# Nanobody mutations at a helical surface of a DUF6884 protein

A phenylalanine at the end of a helix is the only aromatic residue in the site considered here, where it sits among small, aliphatic, polar and charged side chains. The target is a DUF6884 domain-containing protein from Marinococcus, and the binder is a 122-residue nanobody (VHH).

Target sequence: MKQLAIIPCGAKKAWDADPGLGPLPVKHVYQSTFHQLCRAYAEAFTDQWTVLSGKHGFMYPQERIDANYDVTFGKKQREEVSTEFCLQQWQTKQMGEYDQYVVLLGRKFNPLIARLLPMERTVFPLRDYRGMGYMQQALKQAVGNNRPLPGHAQEQL

Starting design: QVQLQESGGGLVQAGGSLRLSCAASGTIDDSYNVGWYRQAPGKERELVAGIFAMNFRIYADSVKGRFTISRDNAKNTVYLQMNSLKPEDTAVYYCAVKASNRRRRRGQWDYWGQGTQVTVSS

All structures and outcomes are computed, and none is measured in a laboratory. Residues are numbered sequentially along each chain rather than by an antibody scheme, and every mutation is in the binder.

## 1. N101L

N101L gives a better predicted binder. The starting design has no reliably modelled position on the target, and the new CDR3 leucine makes no consistent contact, so the contacts do not explain the gain. The mutant becomes the best design so far.

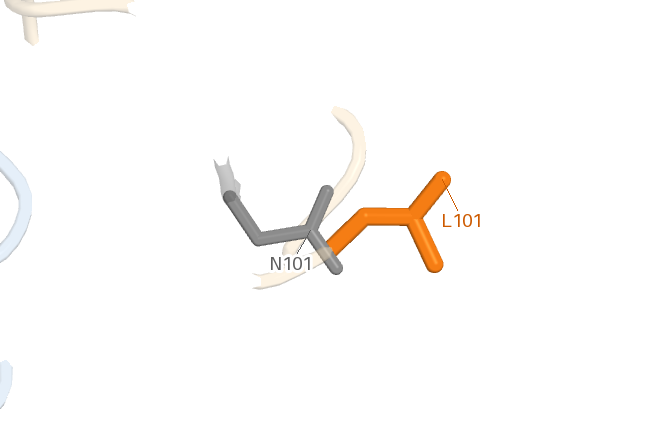
N101L, with the old side chain in gray and the new one in orange; target residues, blue in close-ups, are too distant to be drawn here. Only one of the repeated predictions is pictured each time, with dashes for its possible hydrogen bonds; the text follows the consensus of the predictions, so the two can differ.

## 2. R102K

Introduced into the best design so far, R102K produces a predicted loss in binding. The CDR3 arginine lies against target P61 and Q62, whereas the lysine mutant cannot be placed with confidence. The charge is unchanged, which suggests that arginine's reach or flat guanidinium group matters in this design. R102 stays.

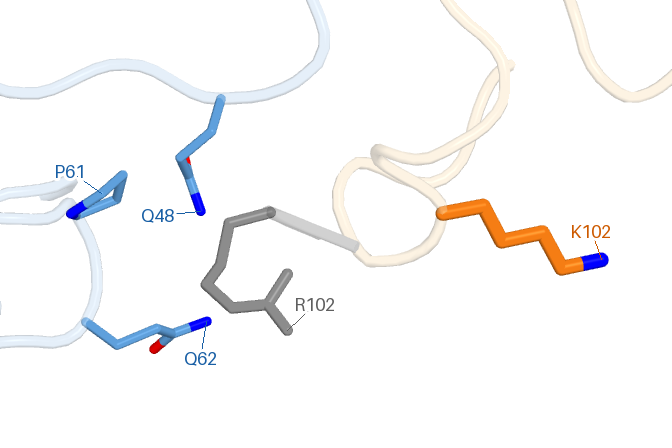
R102K with target Q48, P61 and Q62.

## 3. F52Y/A53G/F56L

The CDR2 mutant F52Y/A53G/F56L is predicted to be a much worse binder. Beforehand, binder F52 rests on target A40 and V143, binder A53 on target R39, and binder F56 on target T33, Q36 and L37. Afterwards, no dependable binding mode remains. The mutations together add a hydroxyl and remove nonpolar surface at a largely hydrophobic patch, but this mutant cannot separate their effects. It is set aside.

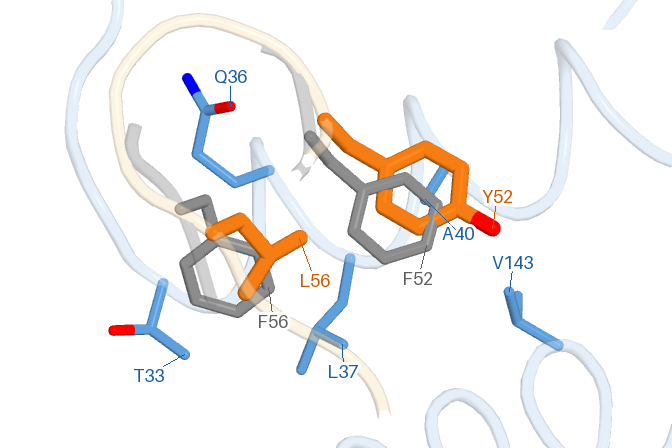
F52Y and F56L with target T33, Q36, L37, A40 and V143.

## 4. A53E/R106V/G107K

With A53E/R106V/G107K, the modelled complex seems far more loosely bound. In the best design so far, R106 in CDR3 forms a salt bridge with target D47, lies against target F45 and hydrogen-bonds to the backbone of target M1. Binder G107 makes a backbone-to-backbone hydrogen bond with target A44, and binder A53 touches target R39.

The mutant has no settled placement. Valine cannot replace arginine's polar interactions, and the other two mutations put long, charged side chains where small residues sat. Any of the three could be responsible, and none is kept.

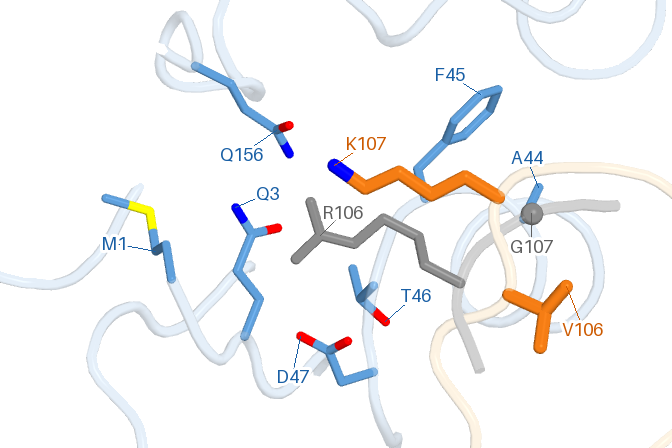
R106V and G107K with nearby target residues, including M1, A44, F45 and D47.

## 5. A53G/M54G/S100I

The A53G/M54G/S100I mutant's affinity is estimated to be higher than that of the best design so far. In CDR2, G53 trades alanine's packing against target R39 for a backbone hydrogen bond to it, while G54 gives up methionine's contacts with target H28 and Q36. In CDR3, I100 rests against target E43, which serine only grazed.

The binder also shifts. Its L101 gains a backbone hydrogen bond with target E43 and contact with target D47, and its W109 reaches target N146. Binder F56 and I58 lose target T33 and K140, respectively. A trimmer CDR2 and a larger nonpolar residue at position 100 may together allow this seating, though no single mutation can be credited. All three are carried forward.

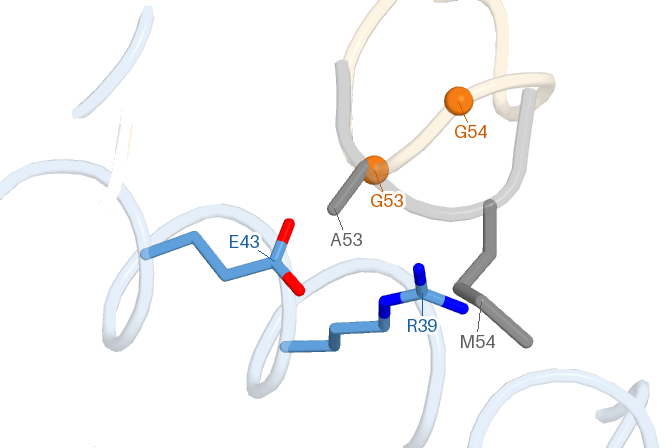
A53G and M54G with target R39 and E43.

## 6. F52W

In the prediction, F52W is strongly unfavorable to binding. Binder F52 spans target A40 and V143, but with tryptophan there the complex is no longer well defined. The fused rings are probably too large for this space between helical residues, and the mutation is dropped.

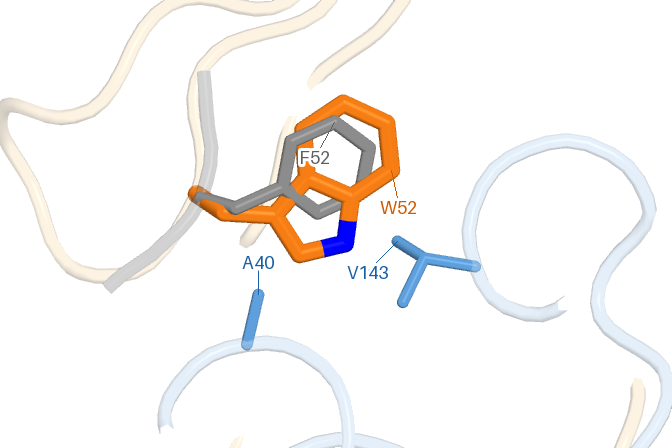
F52W with target A40 and V143.

## 7. G53R/I100Y/R106K

G53R/I100Y/R106K gives a much worse predicted binder. All three original residues engage the target: G53 bonds to target R39, I100 touches target E43, and R106 holds target M1, F45 and D47. The mutant finds no convincing orientation. Repulsion between the new arginine and target R39, crowding by tyrosine and lysine's more limited hydrogen bonding are all possible causes. The best design so far is unchanged.

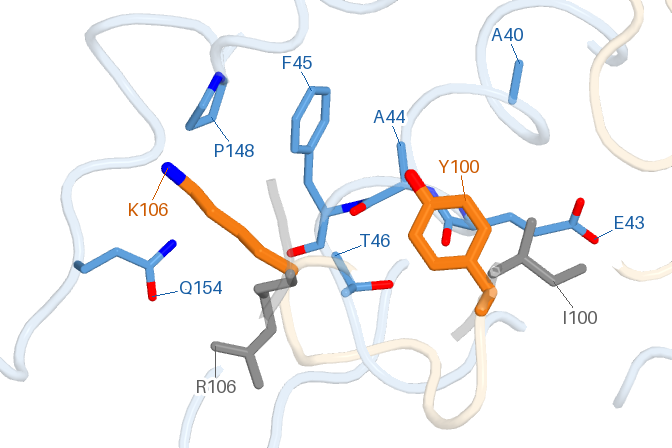
I100Y and R106K with nearby target residues, including E43, A44, F45 and T46.

## 8. N33F/G53V

Adding N33F/G53V produces a large loss in computed binding. N33 in CDR1 only brushes target A44, and binder G53 bonds through its backbone to target R39. With both enlarged, the binder's position becomes uncertain. Either the phenyl ring or the branched valine could obstruct the approach to the helix, and both are discarded.

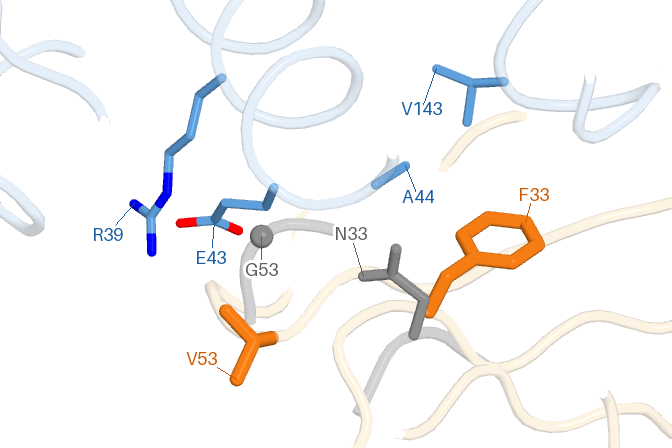
N33F and G53V with target R39, E43, A44 and V143.

## 9. G53L

G53L alone is expected to make a much worse binder. Leucine touches target Q36, R39 and A40, but glycine's backbone hydrogen bond to R39 disappears. Binder F52 also loses target A40, while binder I100 and L101 lose their packing and backbone bond, respectively, with target E43. A bulky side chain here appears to make its own contacts at the expense of the surrounding fit, consistent with the earlier mutants carrying glutamate, arginine or valine. G53 is retained.

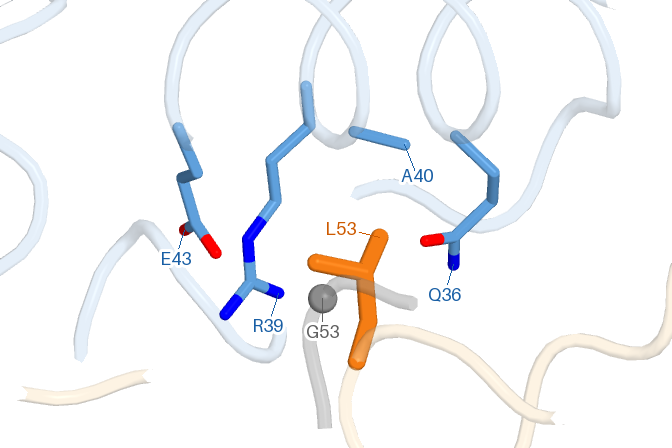
G53L with target Q36, R39, A40 and E43.

## 10. I58Y

With I58Y, the predicted complex seems much more loosely bound. The CDR2 isoleucine makes an aliphatic contact with target L37, whereas the tyrosine mutant cannot be placed reliably. A long, rigid ring with a polar tip may not fit there, and I58 stays.

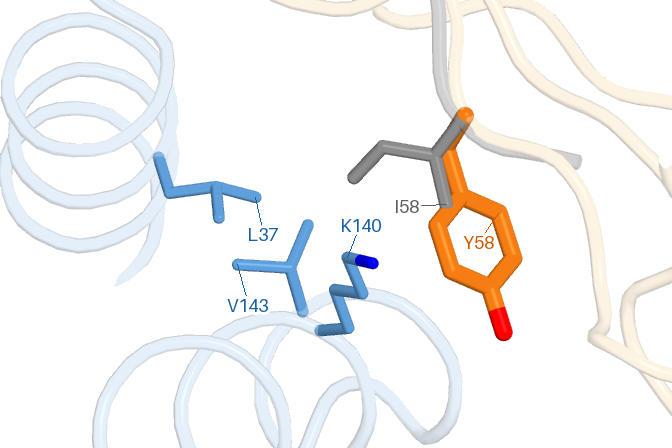
I58Y with target L37, K140 and V143.

## 11. F56L/I58L/L101N

The computed affinity of F56L/I58L/L101N is lower than that of the best design so far. Binder L56 keeps the contacts with target Q36 and L37, while position 58 switches from target L37 to V143. Binder N101 still touches target E43 but loses the backbone bond to it and the contact with target D47. Binder R103 newly reaches target K2. Restoring asparagine reverses the favorable first mutation and may contribute, although its effect is not isolated here. The mutant is not kept.

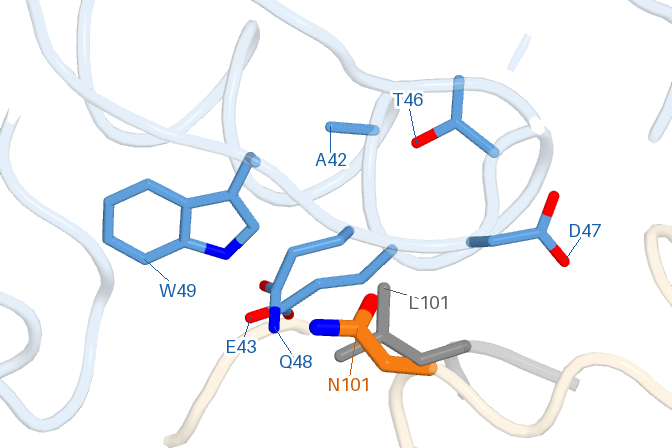
L101N with nearby target residues, including E43, T46 and D47.

## 12. F52Y

Placed in the best design so far, F52Y seems favorable to modelled binding. Tyrosine preserves the ring's contacts with target A40 and V143. Nearby, binder I58 gains target K140 and V143, and the backbone of binder Y59 hydrogen-bonds to K140. The hydroxyl has no evident bonding partner, so the benefit may come from a small adjustment of CDR2.

F52Y is carried forward. Its presence in mutant 3 shows that a poor combination can include a mutation that helps in another setting.

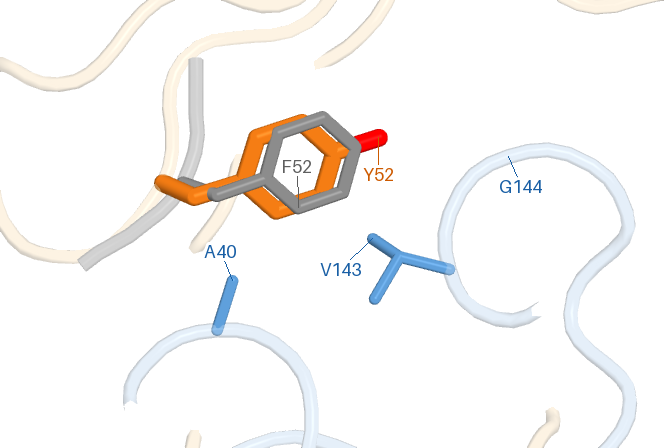
F52Y with target A40, V143 and G144.

## 13. F56L

F56L on its own gives a much worse predicted binder. Leucine keeps target L37 but no longer reaches target Q36. Binder Y52 loses target A40, and the hydrogen bonds linking binder Y37 to target G144 and binder Y59 to target K140 disappear. The broad phenyl ring probably helps seat this whole face, which fits the losses in both earlier mutants containing F56L. F56 remains.

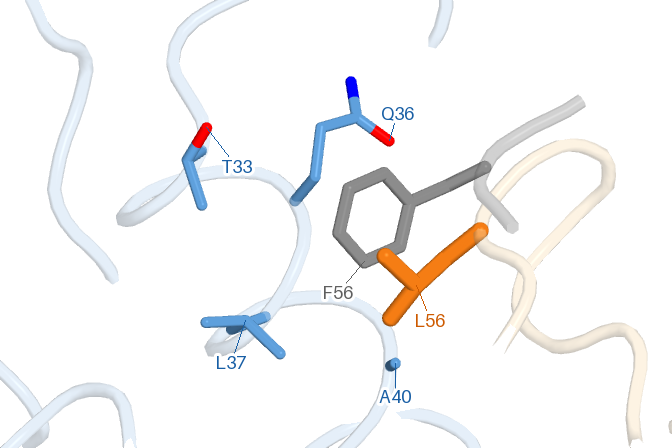
F56L with target T33, Q36, L37 and A40.

## 14. G107R

Introducing G107R produces a large predicted loss in binding. The CDR3 glycine hydrogen-bonds through its backbone to target A44 and N146, and the arginine mutant has no well-defined binding mode. This close approach may leave no room for a long side chain, or may need glycine's backbone flexibility. Either reading also fits the lysine in mutant 4. G107 is kept.

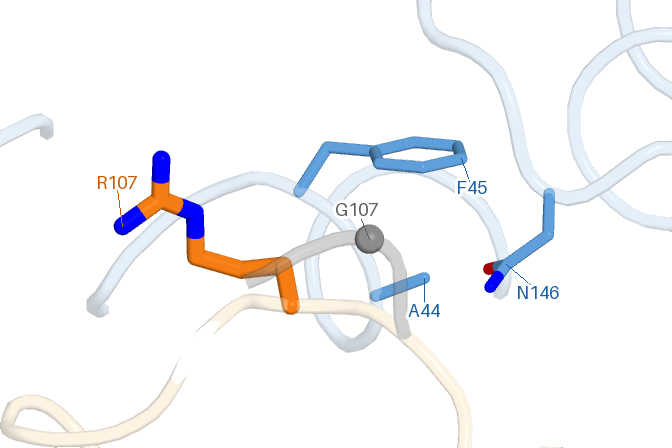
G107R with target A44, F45 and N146.

## 15. K98R/R104K

The CDR3 mutant K98R/R104K is predicted to be a better binder. Where K98 lay against target A44, R98 hydrogen-bonds to target N146, while neither residue at position 104 makes a lasting contact. Binder Y37 also gains a bond to N146, binder R103 bonds to the backbone of target A44, and binder F56 regains target T33. In exchange, binder I58 loses target V143 and binder L101 loses target E43. The guanidinium group of R98 is a plausible contributor, but the mutations are not tested separately. Both are kept.

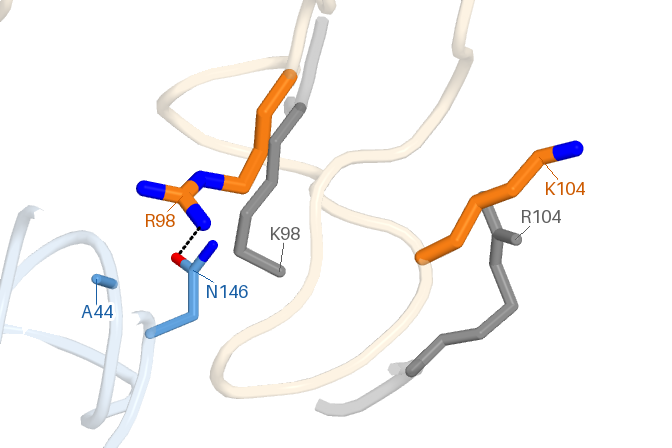
K98R and R104K with target A44 and N146.

## Final design

The best design overall is mutant 15, which carries F52Y/A53G/M54G/K98R/S100I/N101L/R104K. It is predicted to bind far better than the starting design, with a confidently modelled interface.

Final sequence: QVQLQESGGGLVQAGGSLRLSCAASGTIDDSYNVGWYRQAPGKERELVAGIYGGNFRIYADSVKGRFTISRDNAKNTVYLQMNSLKPEDTAVYYCAVRAILRRKRRGQWDYWGQGTQVTVSS

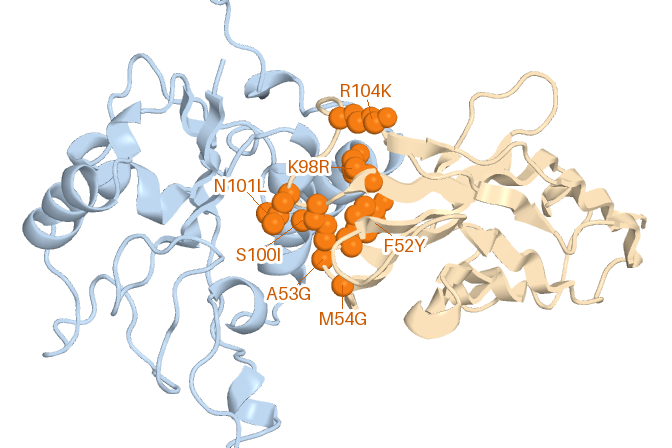
The final complex, with the target in pale blue, the binder in pale orange and the side chains that differ from the start as orange spheres.

## What the target wants from a binder

In CDR2, the predictions favor closely sized, largely nonpolar side chains: Y52 over target A40 and V143, F56 across target T33, Q36 and L37, and I58 against target L37 and K140. Position 53 does best when small, although its glycine is supported only alongside G54 and I100.

In CDR3, they favor keeping polar contacts around the end of the target helix. R106 covers target F45, pairs with target D47 and bonds to the target backbone, though it is never mutated alone. G107 and R103 also bond to that backbone, R98 bonds to target N146, and I100 rests on target E43.

The framework adds contacts that no mutant tests: Y37 bonds to target G144 and N146, L47 touches G144, and D61 forms a salt bridge with target K140.

The predictions disfavor bulk at binder positions 53 and 107, tryptophan at 52, leucine at 56, tyrosine at 58 and, in an early design, lysine at 102. Overall, they favor single aromatic rings on the hydrophobic patch and glycine where the binder's backbone closely approaches the target.